# Side-chain replacements in a minibinder against CheY

The starting design was a helical minibinder of 65 residues, with no well-defined position on its target. That target was CheY, the bacterial chemotaxis protein that relays signals to the flagellar motor.

Target sequence: MRVLIADDDVDLRNLITIAIEKAGHEVVAAVGDGISAWEALKAEQIDLAVLDITMPGMTGVELVTRLRSDDDLREQRVLMITANVHAGVAEALHSAGVDSLITKPFKVRELVELIRDIAGVNL

Starting binder: MEEELKRMRELAKTDFTARFFLEVYEDFIREAKENGMDDEEYREINMKLFGILVSILEKRRRAAQ

Folding the sequences together gives this model.
Amino acid sequence: MRVLIADDDVDLRNLITIAIEKAGHEVVAAVGDGISAWEALKAEQIDLAVLDITMPGMTGVELVTRLRSDDDLREQRVLMITANVHAGVAEALHSAGVDSLITKPFKVRELVELIRDIAGVNL
Amino acid sequence: MEEELKRMRELAKTDFTARFFLEVYEDFIREAKENGMDDEEYREINMKLFGILVSILEKRRRAAQ
Repeated sequence: MRVLIADDDVDLRNLITIAIEKAGHEVVAAVGDGISAWEALKAEQIDLAVLDITMPGMTGVELVTRLRSDDDLREQRVLMITANVHAGVAEALHSAGVDSLITKPFKVRELVELIRDIAGVNL
Repeated sequence: MEEELKRMRELAKTDFTARFFLEVYEDFIREAKENGMDDEEYREINMKLFGILVSILEKRRRAAQ
């Protein structure tokens, strides 16, 4: 898979990159804000967008909302990373079209396993 | 490397981010030993993960100034 990472924490972006590469995939863009993430999604072919829920410029929820309204990107696969998920937030994220969630803190192994599941081996 | 790990362990007592990334690093070391990871792969990933620990230490030092 070709993966975009959008998170304003450079250390977390580096960690996610390690996990994606260990899962056998490629990080084609790693950006620090939602506006840069949108620009990358419009400019690159991206199989999975790994988005932090809180970012400067445009939040992860705002970005997903925008994706789902875009004729070209409305089927964009999204993994949301969040620091806190209570029942109302998780439900809202799924209603907005977020495909998968992971909460901080997480272990590299947990993220690698989730990425493999997302890669769509449904056999 | 030992000095940075000592500083990270102290920081992790009171800093959630430091504790999270230290645990990531320590889990990697344990798994690499148990699974017999290739030496080149181990060295590459170890350097990247340790670099993250150093980045956190640098950020905390700058914040204290």

Nothing was measured at the bench: all structures and effects on binding are computed predictions.

## Round 1: lysine 59 to methionine

Where lysine 59 became methionine, the binder's predicted affinity slipped. The replacement removed a positive charge from its third helix. Neither version could be placed reliably on CheY, so there were no contacts to explain the loss. The starting design stayed.

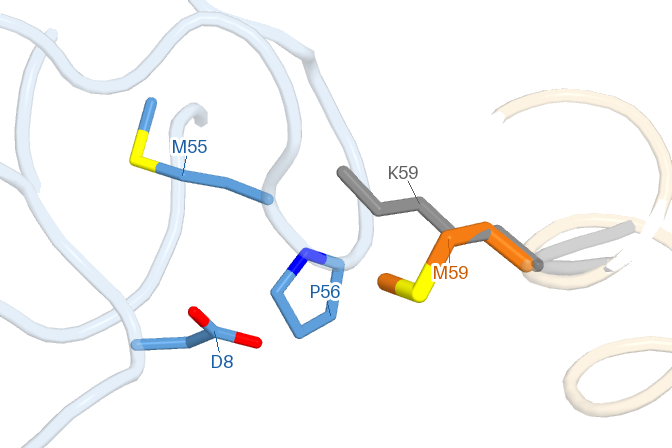
Lysine 59 (gray) to methionine (orange), with the old binder overlaid on the new pose near target Asp8, Met55 and Pro56 (blue). Each close-up shows one of several predicted models, with close polar atoms joined by dashes; a bond that most other predictions lack is treated as absent in the text.

## Round 2: lysine 48 to leucine

The bottom line on lysine 48 to leucine was poorer predicted binding. This also traded a charge on the third helix for a hydrophobic side chain, and again the placement was too uncertain to interpret. Leucine was dropped.

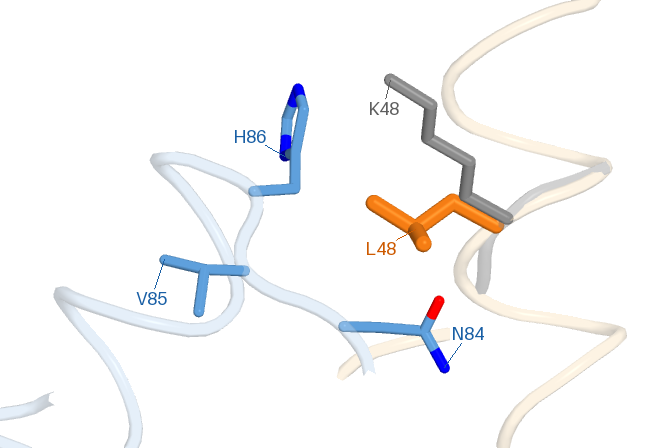
Lysine 48 to leucine, with the old binder overlaid on the new pose near target Asn84, Val85 and His86.

## Round 3: lysine 48 to arginine

Compared with the starting design, the computed outcome for lysine 48 to arginine was a gain. The binder now settled into a definite position, with Arg48 lying against target Ile18 and forming a salt bridge with target Glu21.

Lysine is also positive, so charge alone was probably not the reason. Arginine reaches farther and ends in a flat guanidinium group, which may have let it cover the isoleucine while pairing with the glutamate. This became the best design so far.

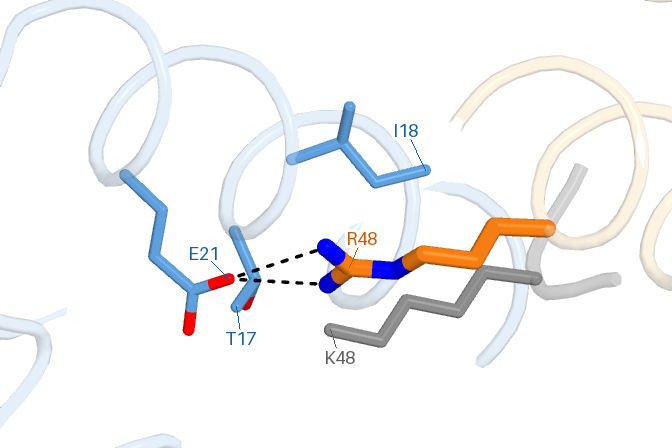
Lysine 48 to arginine, beside target Thr17, Ile18 and Glu21.

## Round 4: arginine 48 to asparagine

Arginine 48 to asparagine sent predicted affinity sharply down. The binder no longer docked convincingly. Short, neutral asparagine presumably could replace neither the packing against target Ile18 nor the salt bridge to target Glu21. Arg48 was kept.

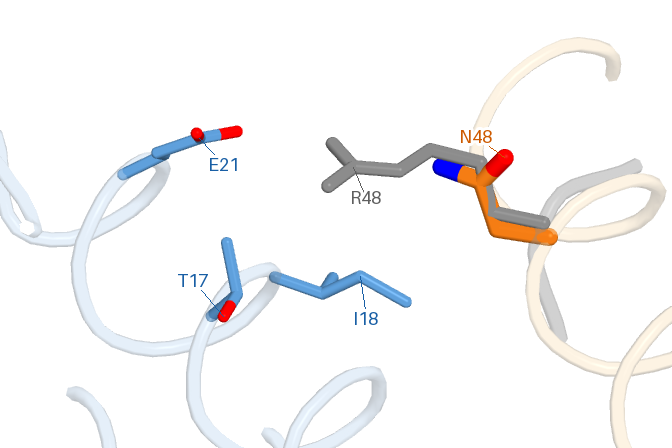
Arginine 48 to asparagine, overlaid on the earlier pose beside target Thr17, Ile18 and Glu21.

## Round 5: serine 55 to asparagine

With serine 55 changed to asparagine, modelled affinity was about the same. On the third helix, Ser55 had hydrogen-bonded to target Asp11, whereas the larger Asn55 only grazed it. That suggested the bond contributed little. With nothing gained, serine stayed.

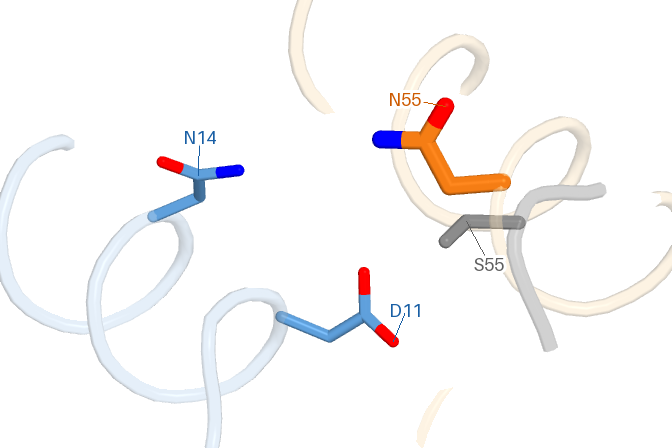
Serine 55 to asparagine, near target Asp11 and Asn14.

## Round 6: phenylalanine 21 to histidine

The verdict on phenylalanine 21 to histidine was much poorer predicted binding. From the binder's second helix, Phe21 had rested against target Asp11, Leu12 and Leu15. With histidine, no reliable pose remained. Its smaller, more polar ring was probably a poor partner for the leucines, and it was discarded.

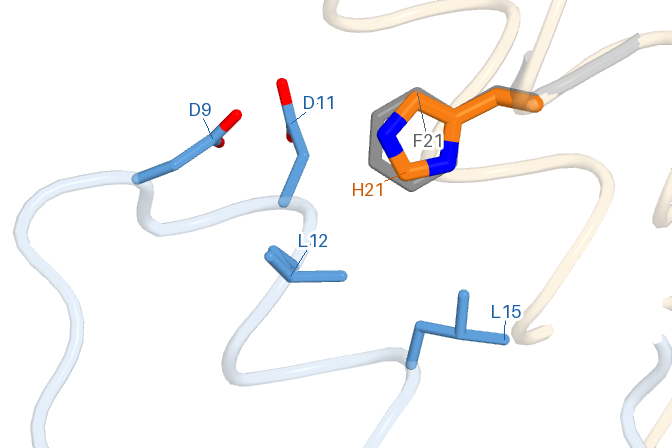
Phenylalanine 21 to histidine, overlaid on the earlier pose near target Asp9, Asp11, Leu12 and Leu15.

## Round 7: phenylalanine 21 to tryptophan

Against the best design so far, phenylalanine 21 to tryptophan was a large predicted loss. The binder's position again became uncertain. Tryptophan offers plenty of hydrophobic surface, but its double ring may have been too bulky beside target Leu12 and Leu15. Being aromatic was apparently not enough here, and Phe21 remained.

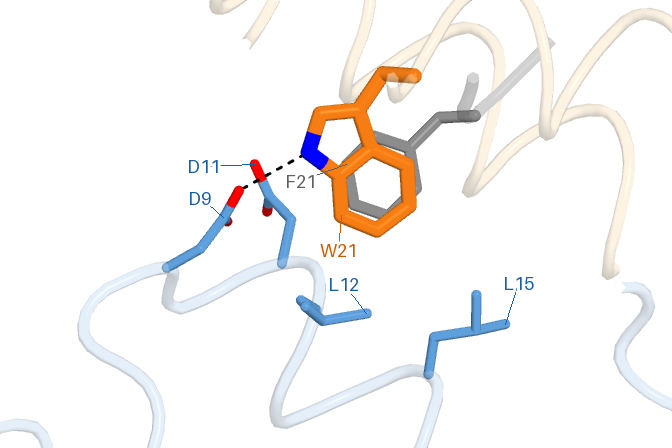
Phenylalanine 21 to tryptophan, near target Asp9, Asp11, Leu12 and Leu15.

## Round 8: phenylalanine 20, glutamate 31 and arginine 48 to aspartate, glutamate 23 to histidine

Changing phenylalanine 20, glutamate 31 and arginine 48 to aspartate, along with glutamate 23 to histidine, drove predicted affinity far down. Binder Phe20 had packed against target Leu15, Pro105 and Phe106, and binder Glu31 against target Arg109, while binder Glu23 had no steady partner.

The variant lacked a dependable pose and was dropped. Putting charge on a hydrophobic patch could have hurt, as could facing target Glu21 with an acid at position 48, but the effects could not be separated.

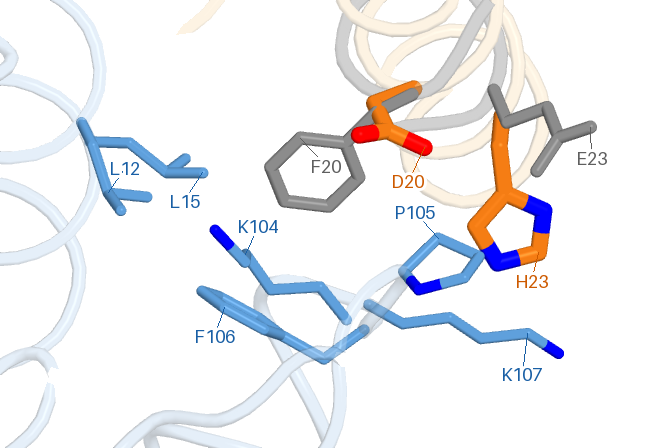
Phenylalanine 20 to aspartate and glutamate 23 to histidine, overlaid on the earlier pose near target Leu12, Leu15 and Lys104 through Lys107.

## Round 9: glutamate 23 to aspartate, methionine 37 to arginine, arginine 48 to methionine, lysine 59 to glutamate

Where glutamate 23 to aspartate, methionine 37 to arginine, arginine 48 to methionine and lysine 59 to glutamate were combined, expected affinity fell steeply. No clear pose survived.

Binder Glu23 had lacked a steady contact, and Met37, in a binder loop, had only brushed target Lys22. The likelier causes were the salt bridges given up, from Arg48 to target Glu21 and from Lys59 to target Asp11, though neither was isolated here. None of these replacements was kept.

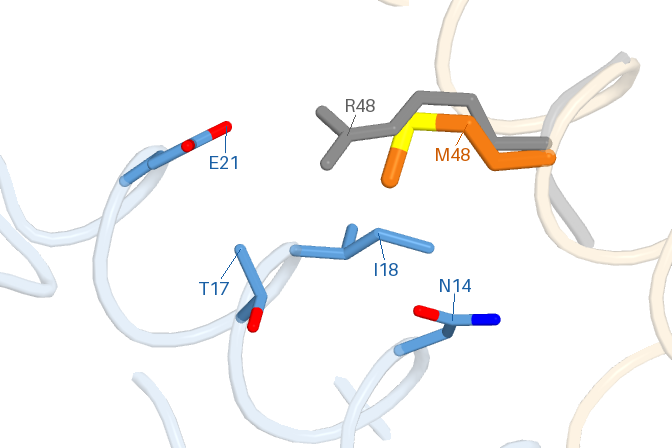
Arginine 48 to methionine, overlaid on the earlier pose beside target Asn14, Thr17, Ile18 and Glu21.

## Round 10: glutamate 41 to arginine

The upshot of glutamate 41 to arginine was greatly improved predicted binding. Local contacts did not explain it: Glu41, on the third helix, had formed a salt bridge with target Lys22, while Arg41 had no lasting partner.

The whole binder shifted, however. Its Phe16 gained packing against target Leu12, Lys104 and Phe106, while its Phe20, Phe21 and Asp27 lost touch with target Pro105, Asp11 and Lys107, respectively. Giving up the salt bridge may have allowed a better overall fit. Arg41 joined Arg48 in the best design so far.

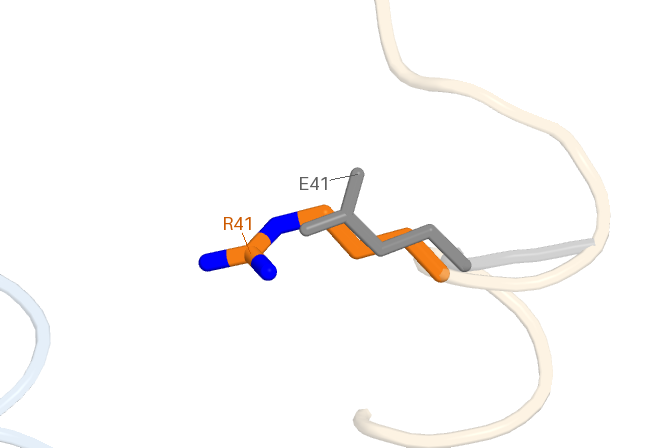
Glutamate 41 to arginine, with the old binder overlaid on the new pose and no target residue close enough to draw.

## Round 11: phenylalanine 20 to glutamine

Relative to that new design, phenylalanine 20 to glutamine was a loss in computed binding. Phe20, on the second helix, had nestled among target Leu12, Leu15, Ile16, Phe106 and Val108. Glutamine still touched target Leu12 and Val108, and it hydrogen-bonded to the backbone of target Phe106 and Val108. In this setting, those bonds apparently did not repay the lost hydrophobic packing, so phenylalanine stayed.

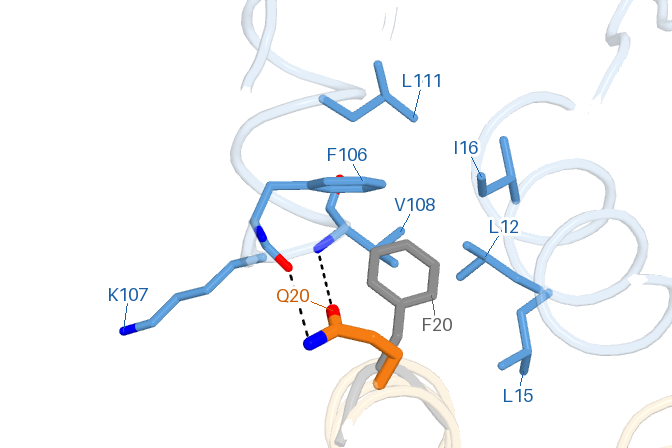
Phenylalanine 20 to glutamine, among target residues including Leu12, Leu15, Ile16, Phe106 and Val108.

## Round 12: phenylalanine 16 to aspartate

Phenylalanine 16 to aspartate registered a steep drop in predicted affinity. The ring, also on the second helix, had covered target Leu12, Lys104, Pro105 and Phe106. With aspartate, the binder had no settled position, plausibly because a small, charged group could not supply that packing. The variant was set aside.

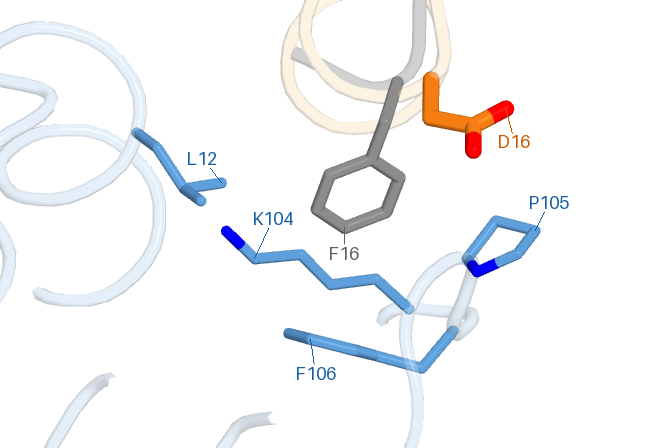
Phenylalanine 16 to aspartate, overlaid on the earlier pose near target Leu12, Lys104, Pro105 and Phe106.

## Round 13: phenylalanine 16 to proline, threonine 17 to isoleucine, phenylalanine 20 to methionine, phenylalanine 21 to leucine

When phenylalanine 16 to proline, threonine 17 to isoleucine, phenylalanine 20 to methionine and phenylalanine 21 to leucine were made together, modelled affinity declined.

Binder Pro16 touched only target Pro105. Ile17 kept threonine's contact with target Leu12 but lost its hydrogen bond to target Asp9 and its packing against target Asp11. Met20 held target Leu12, Phe106 and Val108 but not Leu15 or Ile16, while binder Leu21 still met target Leu15.

Elsewhere, binder Glu23 gained a hydrogen bond to the backbone of target Arg109, and binder Arg30 came close to that residue's like charge. Thinner packing and repulsion may both have contributed. The set was not kept.

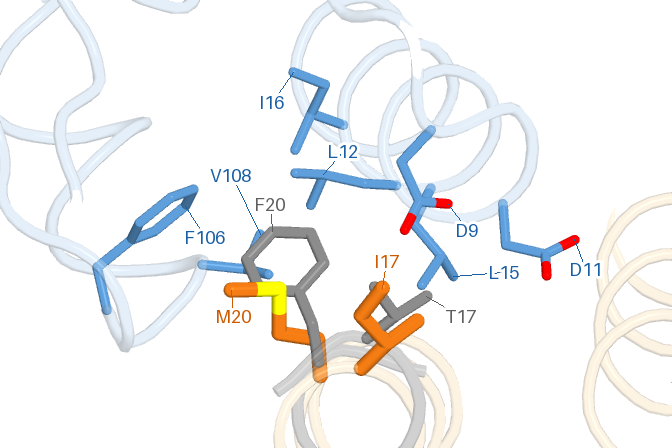
Phenylalanine 20 to methionine and threonine 17 to isoleucine, near target residues including Asp9, Leu12, Phe106 and Val108.

## Round 14: phenylalanine 16 to aspartate, threonine 17 to isoleucine, phenylalanine 20 to glutamine, methionine 47 to alanine

The net result of phenylalanine 16 to aspartate, threonine 17 to isoleucine, phenylalanine 20 to glutamine and methionine 47 to alanine was improved predicted binding.

Binder Asp16 retained only the contact with target Pro105. Ile17 gave up the hydrogen bond to target Asp9 and merely skimmed the surface. Gln20 traded the ring's broad packing for a contact with target Val108 and a hydrogen bond to the backbone of target Phe106. Binder position 47 had no steady target contact before or after. Binder Glu23 again bonded to the backbone of target Arg109.

Asp16 and Gln20 had each fared worse alone, so context evidently mattered. The second helix may have exchanged hydrophobic packing for a more polar grip on the target's backbone. Yet similar bonds appeared in rounds 11 and 13, so the contacts did not fully explain the gain, and no single replacement could be credited. All four were carried forward.

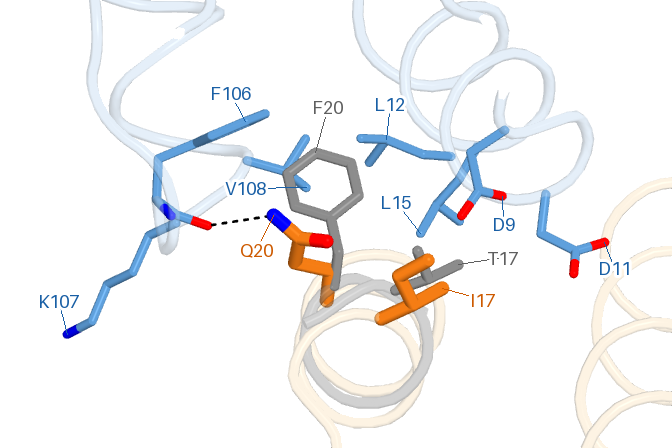
Phenylalanine 20 to glutamine and threonine 17 to isoleucine, near target residues including Asp9, Leu12, Phe106 and Val108.

## Round 15: isoleucine 17 to histidine

Set against the updated design, isoleucine 17 to histidine came out as a predicted loss. Isoleucine had lightly touched target Asp9, Asp11, Leu12 and Leu15, whereas histidine packed against Asp9 alone and hydrogen-bonded to it. That bond may not have covered the cost of stripping water from the polar groups. Ile17 stayed.

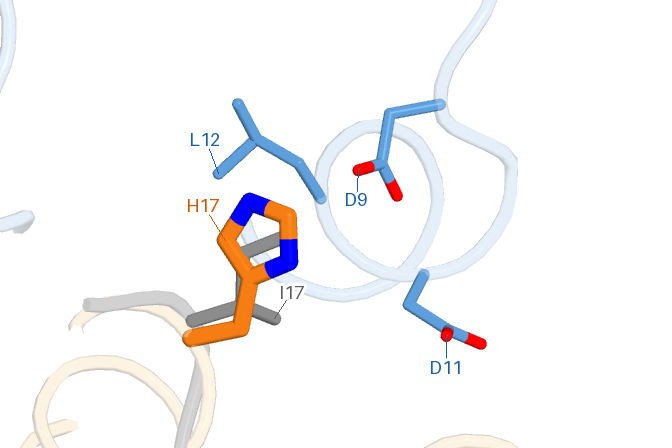
Isoleucine 17 to histidine, near target Asp9, Asp11 and Leu12.

## Round 16: glutamate 31 to tryptophan

Glutamate 31 to tryptophan pushed computed affinity far down. Glu31, on the second helix, by now formed a salt bridge with target Lys22. Tryptophan leaned on that lysine but could not complement its charge, which probably mattered more than the packing gained between binder Ile17 and target Leu12. Glutamate was retained.

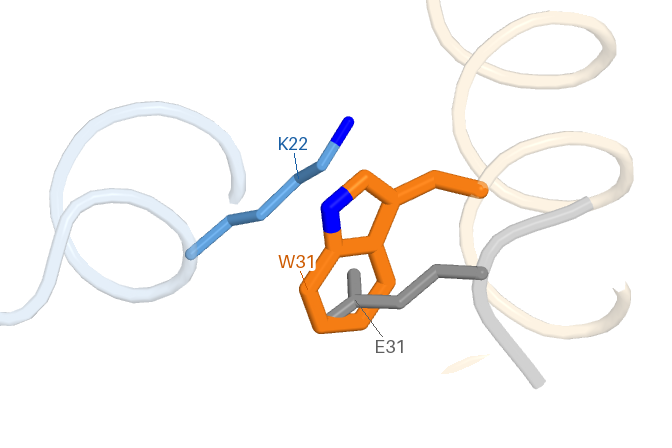
Glutamate 31 to tryptophan, beside target Lys22.

## The final design and what CheY wants

The best design overall came from round 14, with a confidently modelled interface and far better predicted binding than the start. It carried Asp16, Ile17, Gln20, Arg41, Ala47 and Arg48.

Final binder: MEEELKRMRELAKTDDIARQFLEVYEDFIREAKENGMDDERYREINARLFGILVSILEKRRRAAQ

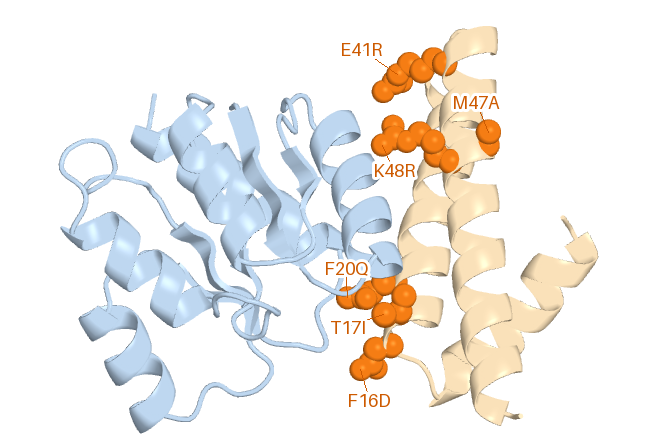
The final complex, with CheY pale blue, the binder pale orange and side chains that differ from the start as orange spheres.

The predictions favor a hydrophobic center bordered by matched charges. Binder Phe21, Val24 and Ile52 gathered around target Leu15, and binder Leu49 met target Ile18. Around them, they favor arginine at 48 for target Ile18 and Glu21, and glutamate at 31 for target Lys22. Binder Ser55, Ile56 and Lys59 engaged target Asp11, although serine's hydrogen bond seemed dispensable. At 41, arginine was preferred to glutamate despite having no steady target contact.

Along target Pro105 through Arg109, the predictions supported phenylalanines at binder positions 16 and 20, but preferred Asp16 and Gln20 when these came with Ile17 and Ala47. In that arrangement, binder Gln20 and Glu23 hydrogen-bonded to the target's backbone.

The predictions argue against short or uncharged residues at 48, histidine or tryptophan at 21, histidine at 17, and trading the charge at 31 for bulk. They also disfavor introducing Asp16 or Gln20 alone, so that stretch of the second helix is best judged as a unit.